# Side-chain choices for a minibinder against a CDI immunity protein domain

The surface covered by this binder is a group of β-strands and their adjoining loops on a CDI immunity protein domain-containing protein from Pseudomonadota. The strands carry several aromatic and aliphatic side chains, while the loops mix numerous acidic residues with a few hydrophobic ones.

Target sequence: MNEYLFENINYENDDEWVLKDFFNSLHLQGKLLYGVDNIIKRCGFVINETYCHYPDLQDIDPEFHFEGIMFGVWEGEKIVPEAIGFKYTKLACEKYLKLHPEDSNKVNEFLEKILS

The binder is a 71-residue minibinder, and its mutations fall in two helices.

Starting binder sequence: MTRAELEAELRELQESFARFLAATEERVLREAAEAGRPDEPRMPPEDENNFIVIVAIHEYRIRKVEVALAQ

The predicted pose of the binder on its target:
């Protein structure tokens, strides 16, 4: 069975392909729920070559004074507005739920937090 | 990108990483002194995750340029 949450990504024309690959990578590594929990808490994380980072205005390096959420995979990195990051987090949760209905209680808890 | 441009980017990335590490070390030493532990500098657990993520970002950016230069 295909374990990809987002299929048929148009890498040439999709401005958010990094986010789709990010969530696909988390899912393939068995870490989607862990990643979603951290995104909701605005806590950055790294799982192999997949990472999420939030702005740290205390850091001396101005590169980390960005606004939004940074998402990364080996093939690319993108900073998006927080609303776009949570949009794709919600979509990833919805697709995950279809593949893993046994996790419905946890996923619905996350979805309620994203919508609040 | 030309080879010369890639080499300049590598130097810039290495310098950025070194500045981050030096700034982090300075902050850890300052915070230990302020907490009355000047001989026990350590990163607070709540900061370790952020440090690990930023180090990984720096290392991946450097590695990407190194791979490009090896071609």

All structures and binding effects described here are computed, and none has been measured. Each design carries one mutation and is compared with the reference, meaning the best design so far, initially the starting sequence.

## 1. A4E

Status of A4E: predicted affinity is about that of the reference. The mutation puts a negative charge near the beginning of binder helix 1. Neither sequence can be placed reliably on the target, so there are no contacts to compare, and Ala4 stays.

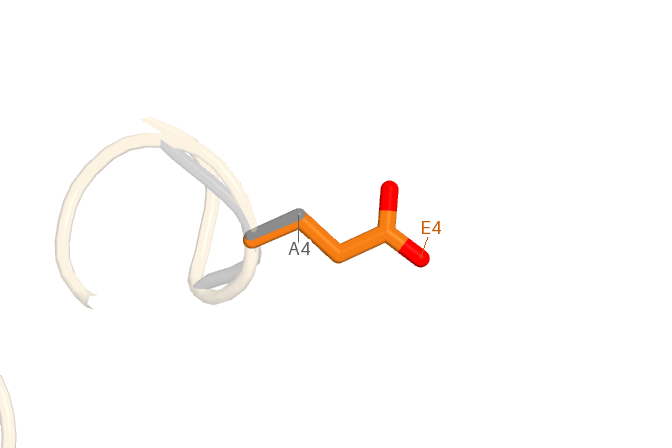
A4E, with the old side chain in gray and the new in orange; target residues, blue in close-ups, are too distant to appear here. Dashes in these pictures mark polar contacts in a single prediction; only those that persist from model to model count as bonds in the text.

## 2. R27N

Predicted binding strength for the R27N variant is lower than for the reference. A long, positive side chain in helix 1 becomes short and neutral. Asparagine is a poorer helix former than arginine, but without a dependable model of either complex, that explanation is tentative. Arg27 is kept.

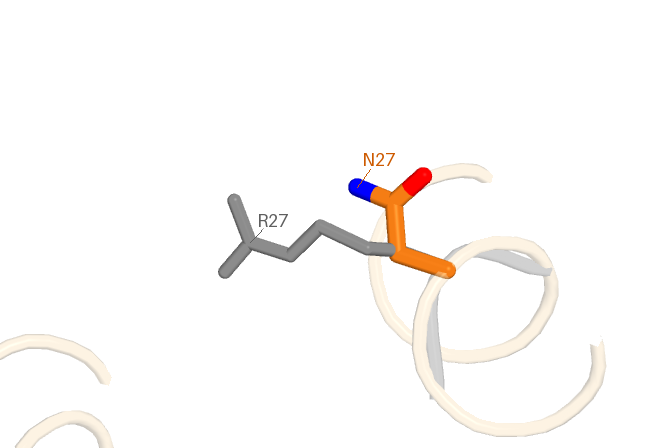
R27N, with no target residue near enough to draw.

## 3. I54H

Relative to the reference, I54H is predicted to leave complex formation essentially unaffected. A polar ring replaces a branched hydrocarbon in helix 2. The binder's position is uncertain with either residue, and Ile54 remains.

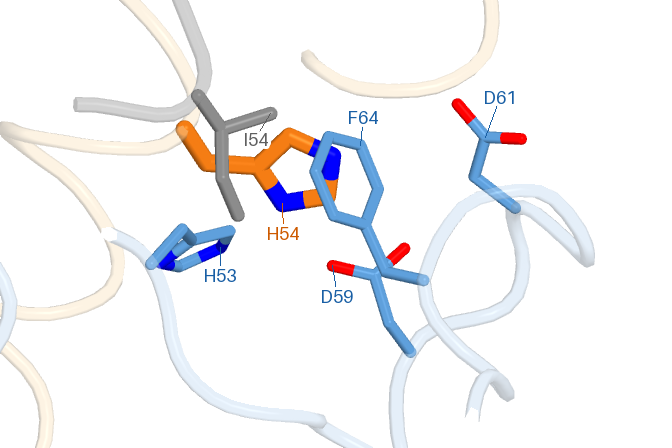
I54H beside target His53, Asp59, Asp61 and Phe64.

## 4. I54M

Status of I54M: computed affinity is roughly unchanged. Methionine keeps the same helix 2 position hydrophobic while making it more flexible. There is still no trustworthy arrangement of the two chains, and the reference stands.

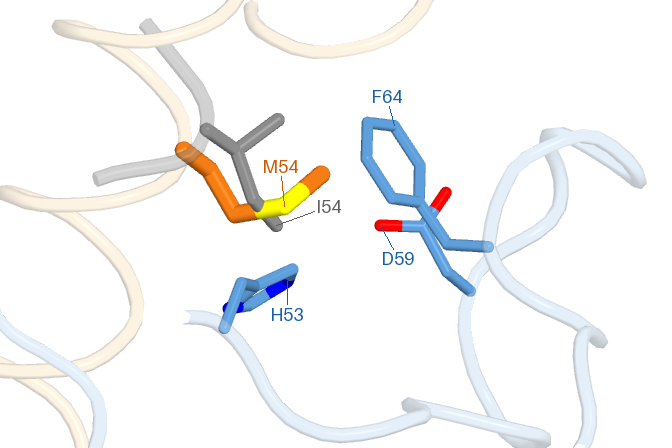
I54M with target His53, Asp59 and Phe64.

## 5. A23T

Modelled binding strength for the A23T variant seems level with the reference. Threonine adds a hydroxyl and a methyl group in helix 1. Its contacts cannot be assigned because the docking remains uncertain, and Ala23 stays.

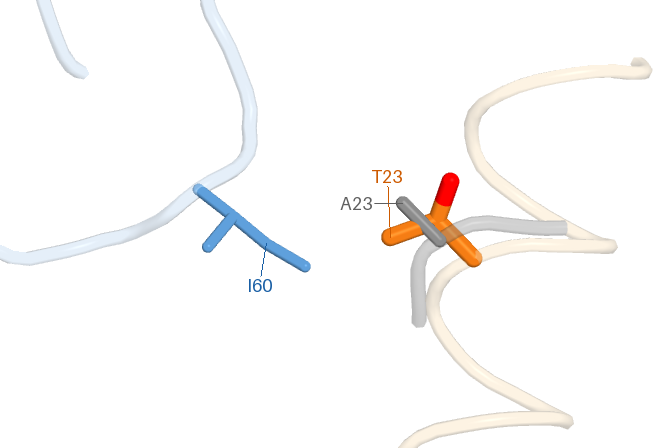
A23T near target Ile60.

## 6. K64I

Relative to the reference, K64I is predicted to disfavor complex formation. Removing a positive charge from helix 2 could reduce attraction to this acidic target, although neither complex is defined well enough to show it. Lys64 is retained.

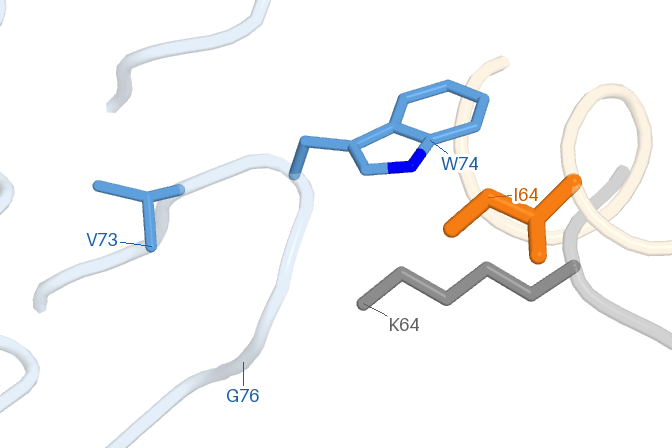
K64I with target Val73, Trp74 and Gly76.

## 7. N49E

Status of N49E: predicted affinity is diminished. The mutation adds negative charge early in helix 2, which may be unwelcome against an acidic partner. Again there are no reliable contacts to support an explanation, and Asn49 stays.

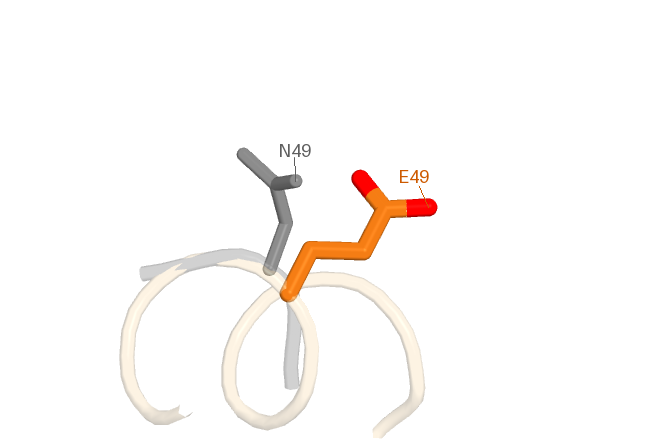
N49E, with no target residue within drawing distance.

## 8. F20N

Predicted binding strength for the F20N variant is far higher than for the reference. The binder now takes up a well-defined position, in which Asn20 of helix 1 forms hydrogen bonds to target Asp59 and Asp61.

A phenyl ring offers no such bonds and could shield these loop carboxylates from water. A small amide that donates hydrogen bonds probably suits them much better. F20N is carried forward in the new reference.

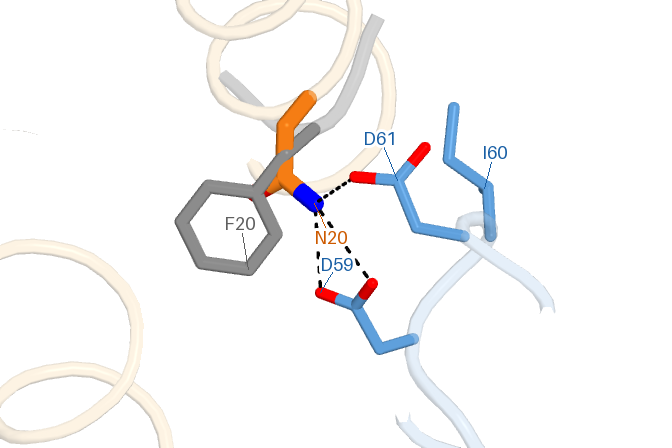
F20N beside target Asp59, Ile60 and Asp61.

## 9. R63E

Relative to the reference, R63E is expected to make little difference to complex formation. Arg63 in helix 2 only grazes target Trp74. Glutamate rests against that ring but also brings its negative charge close to target Glu49. Better packing and charge repulsion may roughly cancel, and Arg63 is kept.

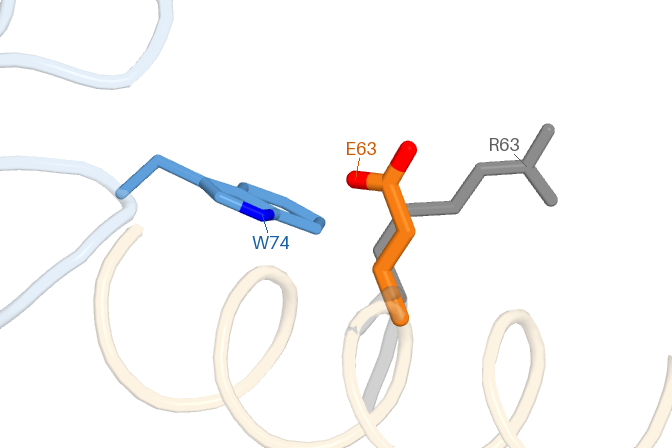
R63E next to target Trp74.

## 10. R61Y

Status of R61Y: computed affinity is greatly diminished. Arg61 in helix 2 forms salt bridges with target Glu63 and Glu77. In the variant, the binder sits differently, with the tyrosine lying against target Gly44, Phe45 and His53 and hydrogen bonding to the histidine.

A neutral ring cannot pair with the two acids as arginine does, and its new contacts apparently fail to compensate. Arg61 stays.

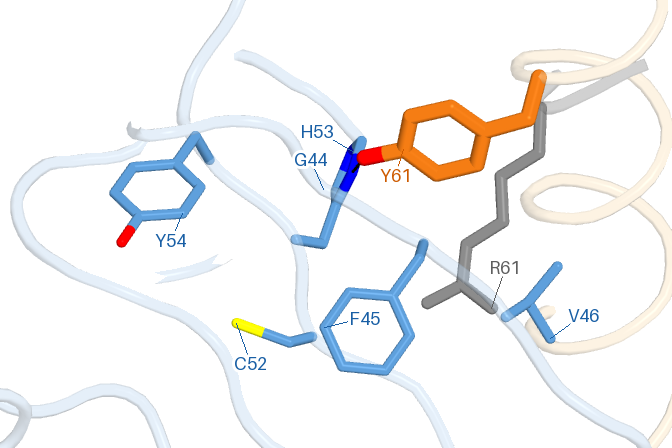
R61Y with target residues including Gly44, Phe45 and His53.

## 11. N20H

Modelled binding strength for the N20H variant is far lower than for the reference. Histidine touches target Asp59 and keeps a hydrogen bond to it, but the bond to Asp61 disappears. Elsewhere, binder Asp47 loses its hydrogen bond to target Gln58 and binder Ile54 loses contact with target Asp59, while binder His58 gains contact with target Phe64.

Both rings tried at position 20 fare much worse than asparagine, suggesting that size matters alongside polarity. Asn20 remains.

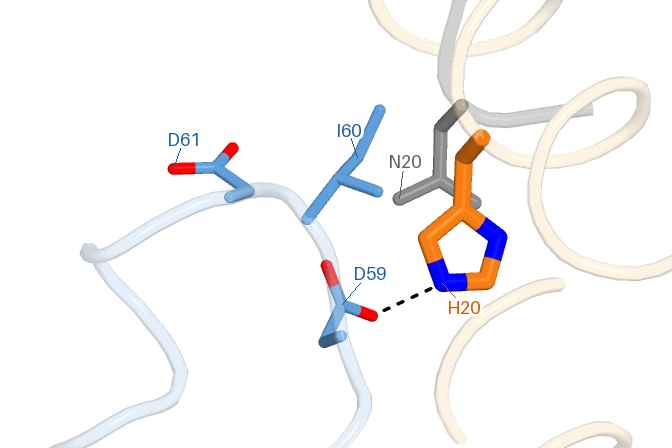
N20H with target Asp59, Ile60 and Asp61.

## 12. A23R

Relative to the reference, A23R is predicted to strongly disfavor complex formation. The methyl group of binder Ala23 sits against target Ile60, whereas the arginine variant cannot be docked reliably. There may be too little room for so long a side chain, even one whose charge complements the nearby acids. Ala23 is retained.

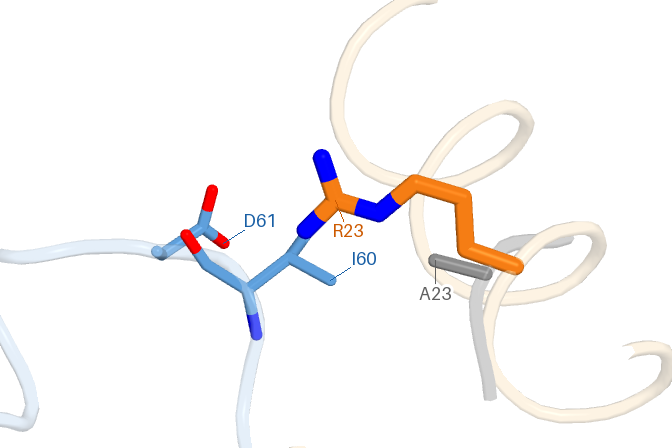
A23R near target Ile60 and Asp61.

## 13. R27Y

Status of R27Y: predicted affinity falls sharply. Binder Arg27 lies against target Gln58, and with tyrosine the complex is no longer well defined. Asparagine was also unfavorable here in design 2, so the position may need arginine's flexible reach, its positive charge or both. Arg27 stays.

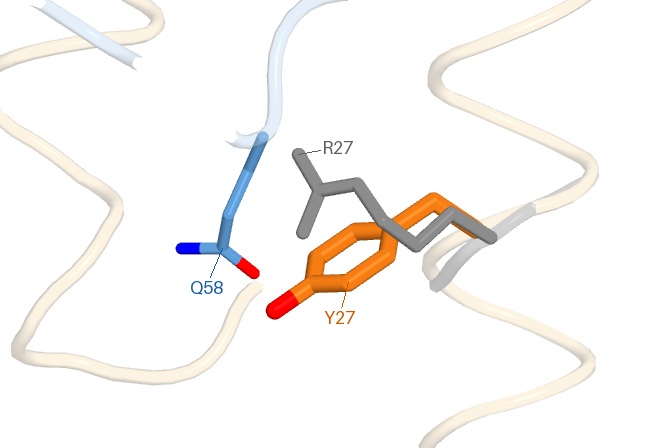
R27Y beside target Gln58.

## 14. I54K

Computed binding strength for the I54K variant is lower than for the reference. Binder Ile54 contacts target His53, Asp56, Asp59 and Phe64. Lysine keeps most of that packing and forms salt bridges with both aspartates, and binder Val67 gains contact with target Trp74.

However, binder Arg27 and Asp47 lose their interactions with target Gln58, and binder Ile57 parts from target Phe64. These losses, with the cost of taking charged groups out of water, may outweigh the salt bridges. The mutation is dropped.

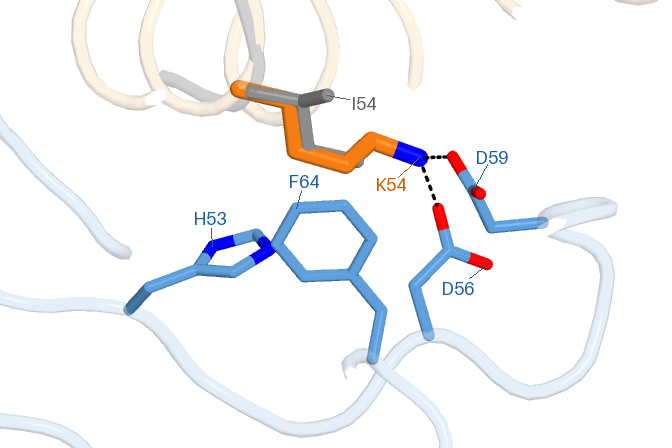
I54K among target His53, Asp56, Asp59 and Phe64.

## 15. I54M

Relative to the reference, I54M is predicted to favor complex formation. Of the target residues that isoleucine touches, methionine keeps only Phe64, so added contacts cannot explain the gain. Its unbranched chain may fit the aromatic ring without pressing hydrocarbon against target Asp56 and Asp59.

The same mutation made little difference in design 4, before Asn20 was present, which shows how an effect can depend on its background. I54M joins F20N in the reference.

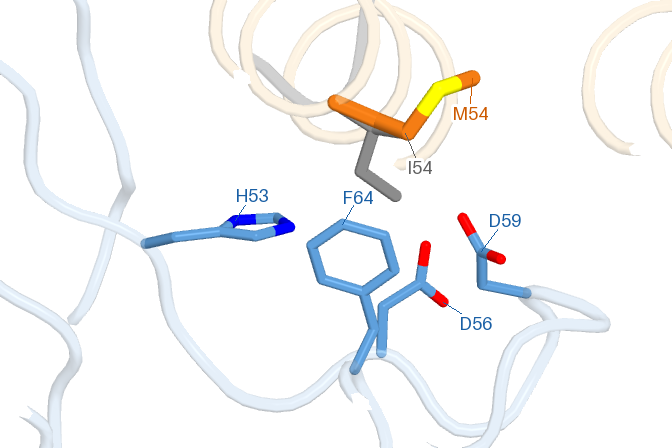
I54M among target His53, Asp56, Asp59 and Phe64.

## 16. N49E

Status of N49E: modelled affinity is far below that of the reference. Binder Asn49 forms a hydrogen bond to the backbone of target Gly44, while the glutamate variant has no dependable placement. Glutamate is longer, negatively charged and lacks the amide's hydrogen-bond donor. Any of these could account for its poor showing here and in design 7. Asn49 is kept.

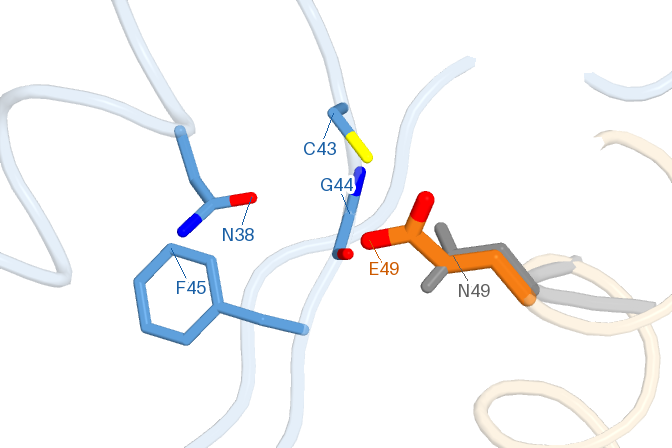
N49E with target Asn38, Cys43, Gly44 and Phe45.

## 17. R19Y

Predicted binding strength for the R19Y variant is much lower than for the reference. Arg19 in helix 1 makes only glancing contact with target Ile60. Tyrosine packs more fully against it, and binder Asn49 gains contact with target Cys43, but the hydrogen bond from binder Asn20 to target Asp61 is lost.

These changes do not clearly explain so large a drop, although losing a positive charge near the acidic loop may contribute. Arg19 remains.

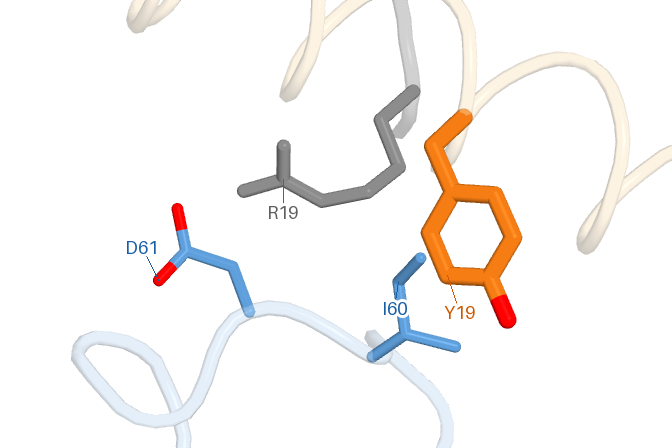
R19Y near target Ile60 and Asp61.

## 18. Y60I

Relative to the reference, Y60I is expected to favor complex formation. Tyr60 in binder helix 2 contacts target Val46, Asn48, Glu49 and Tyr51, with a hydrogen bond to the Asn48 backbone. Isoleucine keeps only Glu49 and Tyr51 from this set, but adds target Trp74.

A compact hydrophobic group may fit these two aromatic residues well enough to outweigh the lost bond. The reference becomes F20N/I54M/Y60I.

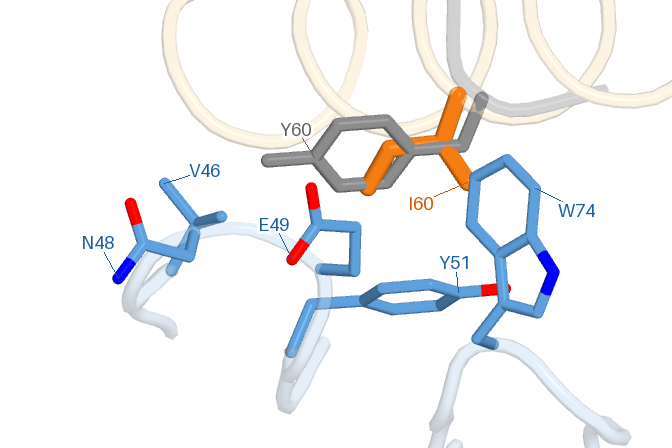
Y60I with target Val46, Asn48, Glu49, Tyr51 and Trp74.

## 19. I60W

Status of I60W: predicted affinity is diminished. Tryptophan keeps contact with target Glu49 and Trp74, and it also touches Asn48 and hydrogen bonds to its backbone. Contact with target Tyr51 is lost, however, and binder Arg63 loses the packing and salt bridge that it makes with target Glu49 in the reference.

Tyrosine and tryptophan both make the backbone bond, yet both rank below isoleucine, suggesting that fit matters more here. The binder keeps Ile60.

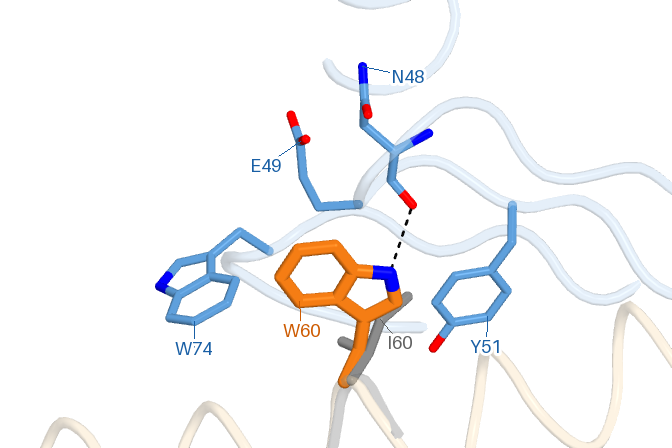
I60W with target Asn48, Glu49, Tyr51 and Trp74.

## What this target wants from a binder

The best design overall is F20N/I54M/Y60I, which has a confidently modelled interface and is predicted to bind far better than the start.

Final binder sequence: MTRAELEAELRELQESFARNLAATEERVLREAAEAGRPDEPRMPPEDENNFIVMVAIHEIRIRKVEVALAQ

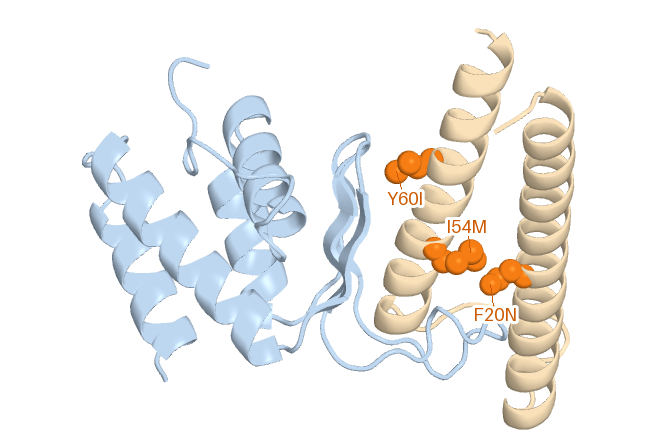
The whole final complex, with the target in pale blue, the binder in pale orange and the side chains of F20N/I54M/Y60I as orange spheres.

Along helix 1, which faces the acidic loop, the predictions favor a small hydrogen-bond donor at position 20. In the final model, Asn20 bonds to target Asp59, though no longer to Asp61. They also favor the small Ala23 against target Ile60, Arg27 against target Gln58, and arginine over tyrosine at position 19.

Along helix 2, they favor medium-sized hydrophobic side chains against the target's aromatic rings: flexible Met54 on target Phe64, and compact Ile60 on target Tyr51 and Trp74. Binder Val53, Ala56, Ile57 and Val67 extend this packing, although none was tested by mutation. The apparent polar anchors are the amide of binder Asn49, bonded to the backbone of target Gly44, and the positive Arg61, paired with target Glu63 and Glu77. Binder Lys64, which bonds to the backbone of target Trp74, is preferred to isoleucine in the starting background.

The predictions argue against aromatic rings at binder positions 19, 20, 27, 60 and 61, arginine at 23, glutamate at 49 and lysine at 54. Even on this acidic surface, they favor positive charge only where it fits and preserves the neighboring contacts.